Q: What is the target, and where is the site?

A: It is a DUF2007 domain-containing protein from Bacteroidota, possibly just one domain of it. The site spans a strand near the N-terminus, neighbouring helices and nearby loops.

Q: Here is the target sequence: MKDWTIVYKASISSRAEIVKGVLKDRDIEAVIVNKKDSTVHISHGQIEVLVPNDHLLKAIKIVKDDITFE

The starting binder is this nanobody, numbered sequentially along its chain: QVQLVESGGGSVQAGGSLRLSCAASGQTSSIDIYGWFRQAPGKEREGVAALNTNDGRTYYADSVKGRFTVSLDNAKNTVYLQMNSLKPEDTALYYCAALILDSPDSPDGDGKTYWGQGTQVTVSA

Predicted complex (target, then binder):
């Protein structure tokens, strides 16, 4: 099963870890891919949180409804 | 910023069909995923369908697979939900969602999710 989709991008790793934790608390496995290892940072959202496609719809709702940063 | 406006809701008899539309405006070229969600009275909002704009892949809830089809018209920035073989349990307020993974409007560059106001679908037995 290789079908994963990005549901969140963050510039701060602690935010990505919070998103992963919230998804895990709702039984959604999530992985973090840190794009800061690239030689050029030309976009916002350098750290990606990915979920399996089977959980994509639920994950989108959770990211919208349950996660707030200052 | 993205604005989403749903339309096409209404009342139909079981076995009927409806097509919902969601017109997106604003920074629409940045939208990575369109989604359709629904909320029936007394229930949580649940995912129905999603479309990845980069590769055209689609995803469906098990309860609607084979009956619903999500599609995108890039020229009109409009995502559709074709609903066939409708059942009374499909009755709900249907919402369009847009996920932008890289939002230039955020100081931290964090992604954004935008929601429409919803369109009602009622399926009578």
């Amino acid at each position: 099963m290789k079908d994963w989709t990005i549901v969140y991008k963050a510039s701060i790793s602690s935010r990505a870890e919070i998103v992963k934790g919230v998804l895990k608390d709702r039984d959604i496995e999530a992985v973090i891919v840190n794009k800061k290892d690239s030689t050029v940072h030309i976009s916002h959202g350098q750290i990606e949180v990915l979920v399996p496609n089977d959980h994509l719809l639920k994950a989108i709702k959770i990211v919208k409804d349950d996660i707030t940063f200052e | 910023q993205v604005q989403l406006v749903e339309s096409g809701g209404g009342s139909v008899q079981a076995g009927g069909s409806l097509r919902l539309s969601c017109a997106a405006s604003g920074q629409t070229s940045s939208i990575d995923i369109y989604g359709w969600f629904r909320q029936a009275p007394g229930k949580e909002r649940e995912g129905v369908a999603a479309l990845n704009t980069n590769d055209g892949r689609t995803y469906y809830a098990d309860s609607v697979k084979g009956r619903f089809t999500v599609s995108l018209d890039n020229a009109k920035n409009t995502v559709y939900l074709q609903m066939n073989s409708l059942k009374p349990e499909d009755t709900a307020l249907y919402y369009c969602a847009a996920l932008i993974l890289d939002s230039p409007d955020s100081p931290d560059g964090d992604g954004k999710t935008y929601w429409g106001q919803g369109t009602q679908v009622t399926v009578s037995a």

How are its mutants assessed?

A: Every structure, and every call on whether binding rises, falls or holds, is computed rather than measured. Each mutant is built on and compared with the incumbent, the best design so far.

Q: The binder's Ser30 (CDR1), Asp55 (CDR2) and Pro104 (CDR3) make no lasting target contact. With S30R, D55N and P104I as the only differences, would predicted binding stay the same?

A: No, it would decrease. No reliable pose emerges, and the contacts don't explain why.

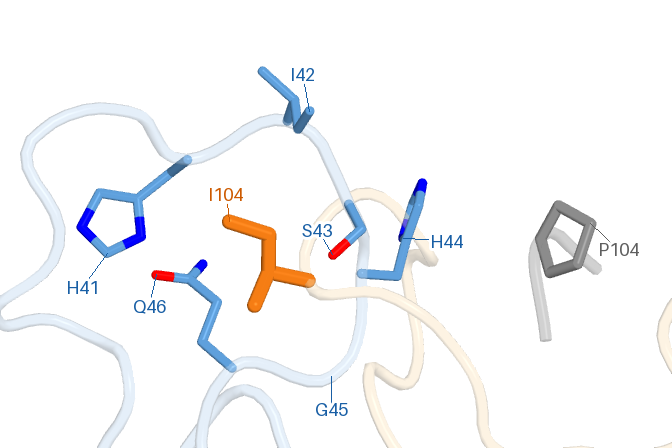
P104I overlaid on the incumbent's pose near target Ser43, His44 and Gly45, with the old side chain gray, the new one orange and target residues blue. In every panel, a dashed line is a polar contact in that particular model; some don't hold up in repeat predictions, and the text doesn't count them.

Q: In CDR3, Leu99 rests against target Val7, and Asp102 against target His44. Is L99M with D102H a predicted improvement or regression?

A: A regression. The placement becomes uncertain, and either mutation could be responsible.

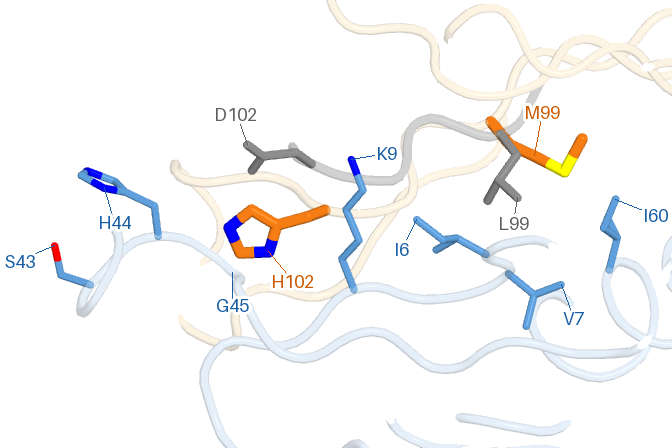
L99M and D102H with target Val7, Lys9, His44 and Ile60.

Q: Also in CDR3, Asp108 forms a salt bridge with target Arg15 and a backbone hydrogen bond to Ser11, while Gly111 grazes target Tyr8 and Lys9. Does D108M with G111D hold the target more firmly in the model?

A: No, less firmly, with no dependable pose. Methionine cannot pair with arginine, and aspartate may crowd the strand.

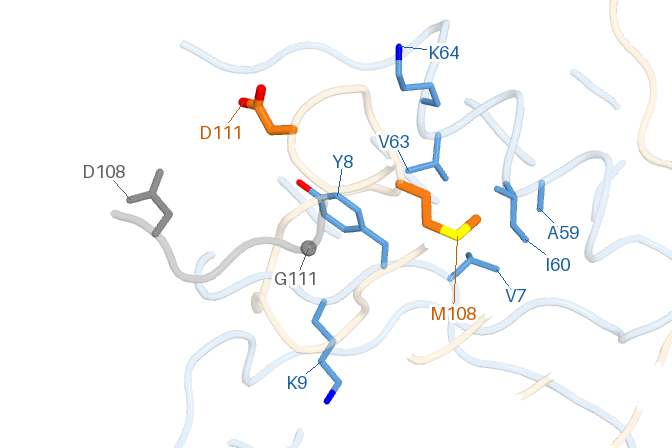
D108M and G111D overlaid on the incumbent's pose near target Tyr8, Lys9 and Lys64.

Q: Thr113 in CDR3 leans on target Lys64. Would dropping T113Q mean missing a better predicted binder?

A: Yes, keep it; predicted binding improves greatly. Glutamine still meets Lys64, and its extra length apparently lets it hydrogen-bond to the backbone of target Ile60. Binder Asp102 gains a salt bridge to target Lys9 and binder Asp110 a hydrogen bond to target Ser11, although binder Tyr59 loses its hydrogen bond to target Asn53. This becomes the incumbent.

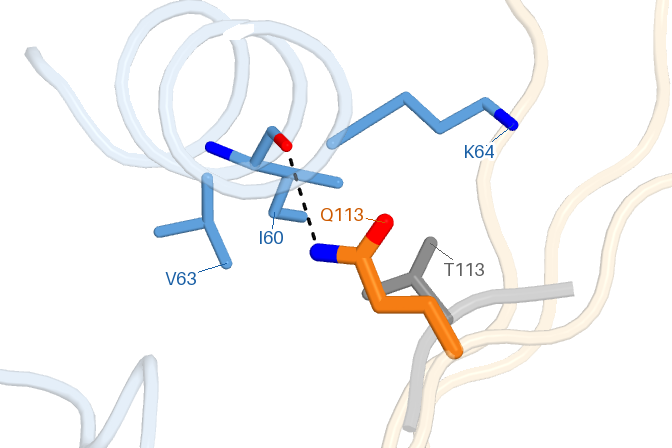
T113Q with target Ile60, Val63 and Lys64.

Q: Ile33 (CDR1) touches target Leu56, and Tyr59 (CDR2) touches target Asn53 and Leu56. Asp110 (CDR3) hydrogen-bonds to target Tyr8 and Ser11 and pairs with Arg15. What is the computed verdict on I33A, Y59M and D110E?

A: Strongly unfavourable, with no settled pose. Glutamate keeps the charge but may be too long for that network, and alanine offers Leu56 less surface. The effects can't be separated.

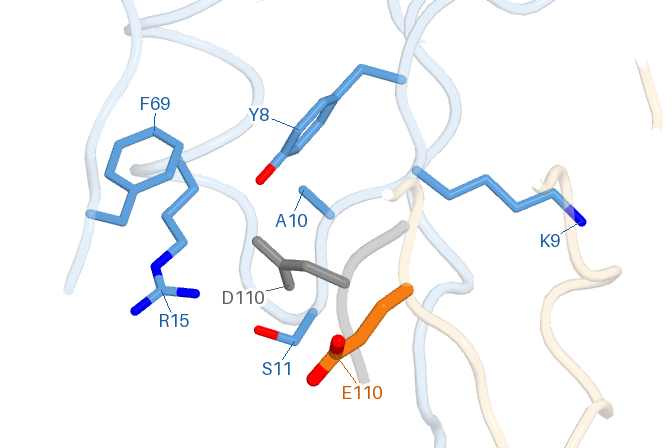
D110E overlaid on the incumbent's pose near target Tyr8, Ser11 and Arg15.

Q: Leu99 now sits against target Ile60. Say we engineer in L99F: predicted gain, loss or no real change?

A: A large loss. Phenylalanine reaches Ile60 and Lys64, but the binder shifts. Despite new contacts elsewhere, its framework Phe37 comes off target Leu57 and Ile60. The ring probably fits too poorly to preserve that hydrophobic packing.

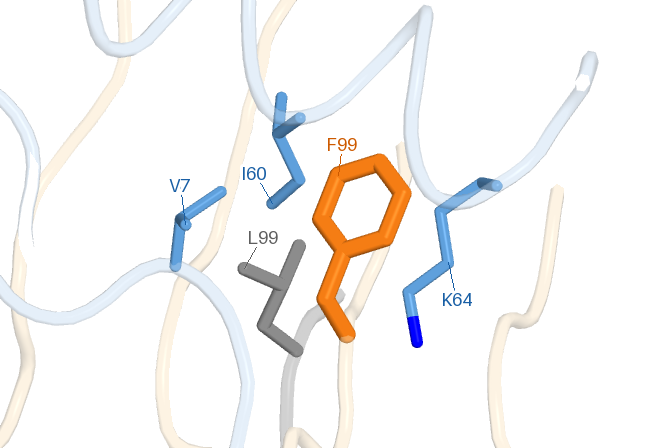
L99F with target Val7, Ile60 and Lys64.

Q: Leu99 and Gln113 both contact target Ile60, and Asp110 holds target Tyr8, Ser11 and Arg15. Would L99V, D110I and Q113W leave predicted binding unchanged?

A: No, it would fall sharply, and no trustworthy pose remains. Stripping polar groups from both 110 and 113 is a plausible cause.

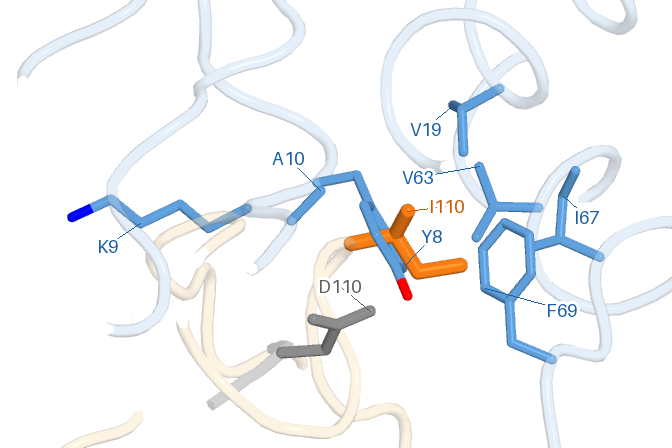
D110I overlaid on the incumbent's pose near target Tyr8, Lys9 and Ala10.

Q: Asp102 has its salt bridge to target Lys9. Is D102Q a step forward or back in the prediction?

A: A step back. Neutral glutamine gives up Lys9 and only brushes target His44. The charge pair probably contributes in this setting.

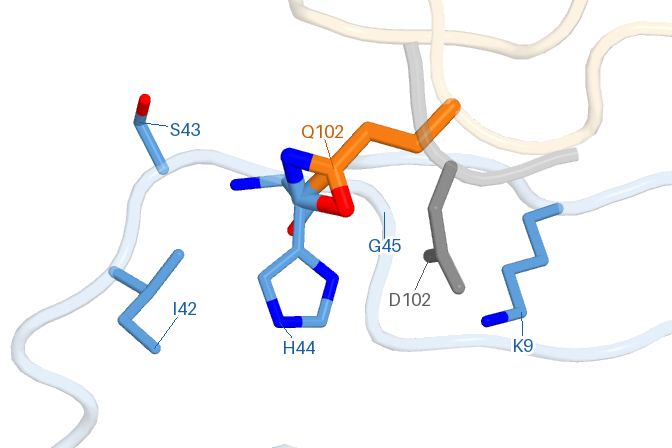
D102Q with target Lys9 and His44.

Q: Arg57 in CDR2 pairs with target Asp3. I'm curious whether R57K leaves the target more firmly bound in the model.

A: No, about as firmly. Lysine makes the same salt bridge, suggesting that either positive side chain serves. The incumbent keeps arginine.

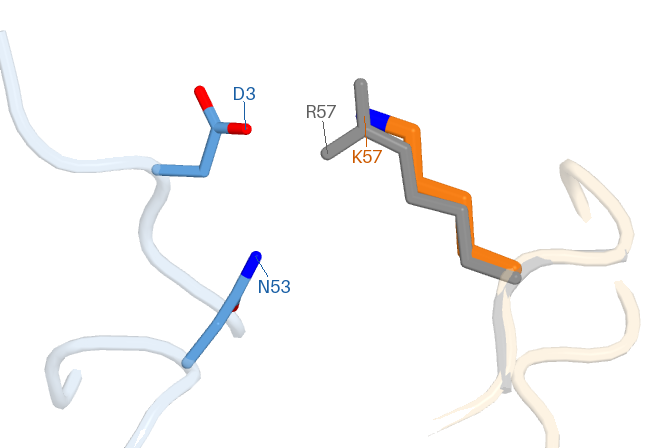
R57K with target Asp3 and Asn53.

Q: D110M alone replaces the aspartate linking target Tyr8, Ser11 and Arg15. If I skip it, do I miss a better predicted binder?

A: No, drop it; predicted binding declines steeply and the pose is unresolved. This isolates position 110, where a short carboxylate seems to anchor CDR3 by accepting hydrogen bonds and balancing Arg15. Methionine cannot substitute for that chemistry.

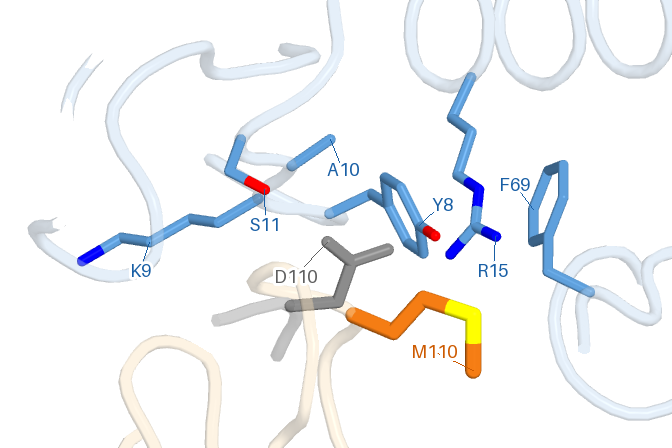
D110M with target Tyr8, Ala10, Ser11 and Arg15.

Q: What is the computed verdict on L99I, D110F and Q113E, replacing the two residues against target Ile60 and the aspartate paired with target Arg15?

A: Very unfavourable, without a credible pose. Losing Asp110 may be enough. Glutamate at 113 also lacks the amide to donate a hydrogen bond to Ile60's backbone.

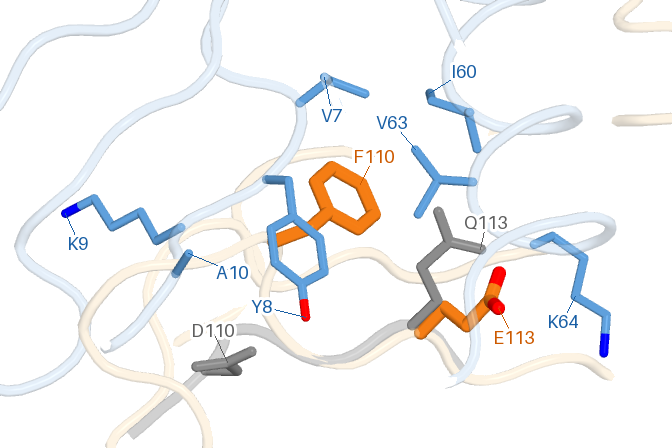
D110F and Q113E overlaid on the incumbent's pose near target Tyr8, Ile60 and Lys64.

Q: Ala50 (CDR2) skims target Leu56 and Leu57, Leu99 meets target Ile60, and Gly109 (CDR3) skims target His44 and Gly45. With A50L, L99S and G109D, is the forecast gain, loss or no change?

A: A heavy loss, with no clear placement. Serine sheds hydrophobic surface and replacing glycine may strain the loop, but no single mutation can be blamed.

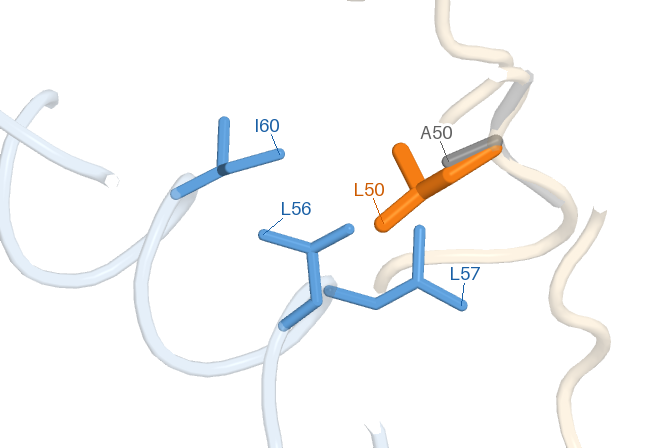
A50L overlaid on the incumbent's pose near target Leu56, Leu57 and Ile60.

Q: Asp108 still contacts target Ser11 and Arg15. If D108N were the only difference, would modelled binding hold?

A: No, it would decrease. Asparagine keeps the backbone hydrogen bond to Ser11 but loses the salt bridge to Arg15. The shapes are similar, so charge is the likely reason.

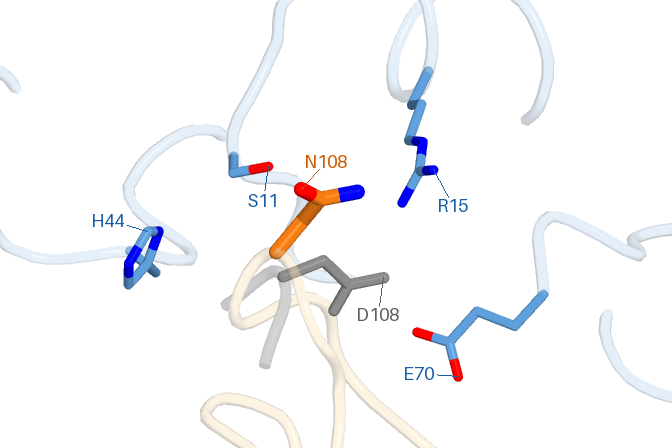
D108N with target Ser11, Arg15, His44 and Glu70.

Q: Tyr59 lies against target Asn53 and Leu56, Asp102 pairs with target Lys9, and Gly111 hydrogen-bonds to that lysine, backbone to backbone. Is Y59E with D102A and G111S a predicted improvement or regression?

A: An improvement, and all three carry forward. Glu59 touches Asn53, while Ala102 has no lasting contact. Ser111 keeps the backbone pairing, adds a hydrogen bond to Lys9's backbone and rests on target Tyr8. That closer hold on the strand may offset the salt bridges lost by binder residues 102 and 57, though no mutation is isolated.

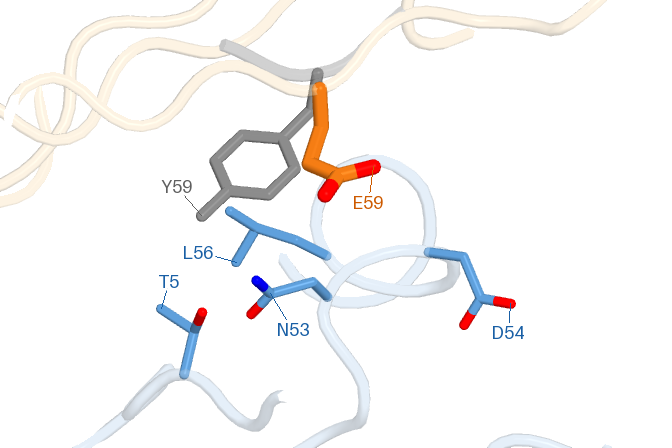
Y59E with target Thr5, Asn53, Asp54 and Leu56.

Q: Ala50 now touches target Leu57, while Ile100 in CDR3 has no regular partner. Does A50Q with I100V give a firmer predicted grip?

A: Yes, firmer, making it the incumbent. Gln50 lies along target Leu56 and Leu57 and hydrogen-bonds to target Asn53, including its backbone. Binder Arg57 regains target Asp3. Glutamine seems suited to this boundary between hydrophobic and polar surface, although Val100, still without a partner, could help indirectly.

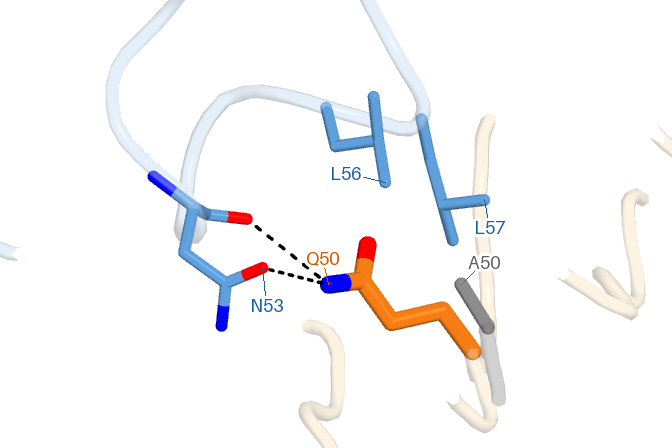
A50Q with target Asn53, Leu56 and Leu57.

Q: Gly35 in CDR1 only just reaches target Leu57. I'm tempted to omit G35Q. Would that overlook a better predicted binder?

A: No, omit it; predicted binding drops sharply and the pose is undetermined. There is probably no room for so long a side chain beside the helix.

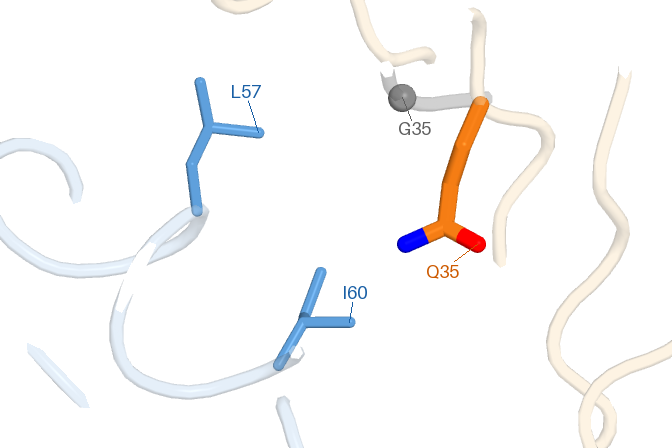
G35Q with target Leu57 and Ile60.

Q: Ile33 touches target Leu56, Leu101 (CDR3) touches target Ile6 and Lys9, and Asp110 retains target Tyr8, Ser11 and Arg15. What verdict do the predictions give I33W, L101Y and D110S?

A: Strongly unfavourable. Both aromatics hydrogen-bond to target Thr5, and Tyr101 also to Ile6's backbone, but Ser110 merely grazes its neighbours. The additions apparently cannot make up for the aspartate's network.

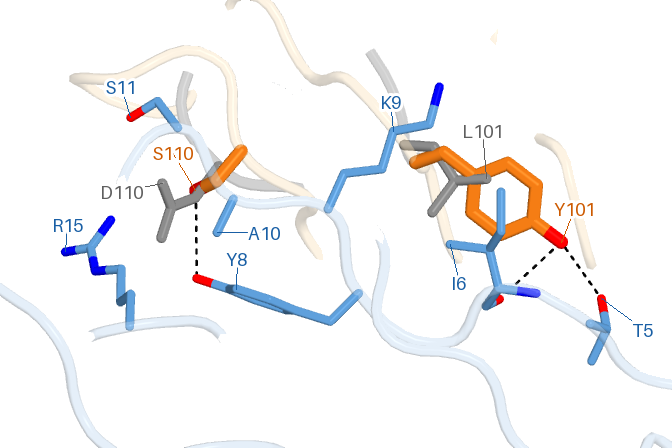
D110S and L101Y with target Thr5, Ile6, Tyr8, Ser11 and Arg15.

Q: Which design is best overall?

A: The one carrying A50Q, Y59E, I100V, D102A, G111S and T113Q, predicted to bind far better than the start, with a confidently modelled interface: QVQLVESGGGSVQAGGSLRLSCAASGQTSSIDIYGWFRQAPGKEREGVAQLNTNDGRTEYADSVKGRFTVSLDNAKNTVYLQMNSLKPEDTALYYCAALVLASPDSPDGDSKQYWGQGTQVTVSA

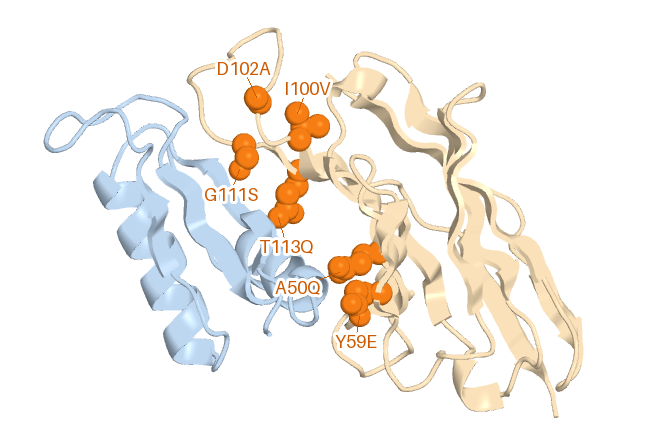
The final complex, with the target pale blue, the binder pale orange and side chains differing from the start as orange spheres.

Q: What does this target want from a binder?

A: The predictions favor a short, negative aspartate at binder position 110, facing target Tyr8, Ser11 and Arg15. They favor glutamine at 113, reaching the backbone of target Ile60. With less certainty about individual credit, they support Ser111 pairing with the strand at target Lys9, and Gln50 and Glu59 hydrogen-bonding to target Asn53. Binder position 57 can offer arginine or lysine to target Asp3.

Hydrophobic contact comes from binder Ile33 and Phe37 against the helix bearing target Leu56, Leu57 and Ile60, and from binder Leu99 and Leu101 against the strand.

The predictions argue against replacing Asp110, putting an aromatic ring at 99 or a long side chain at 35. Neutralising Asp108 or Asp102 alone also lowers predicted binding, although the final design has neither of their salt bridges.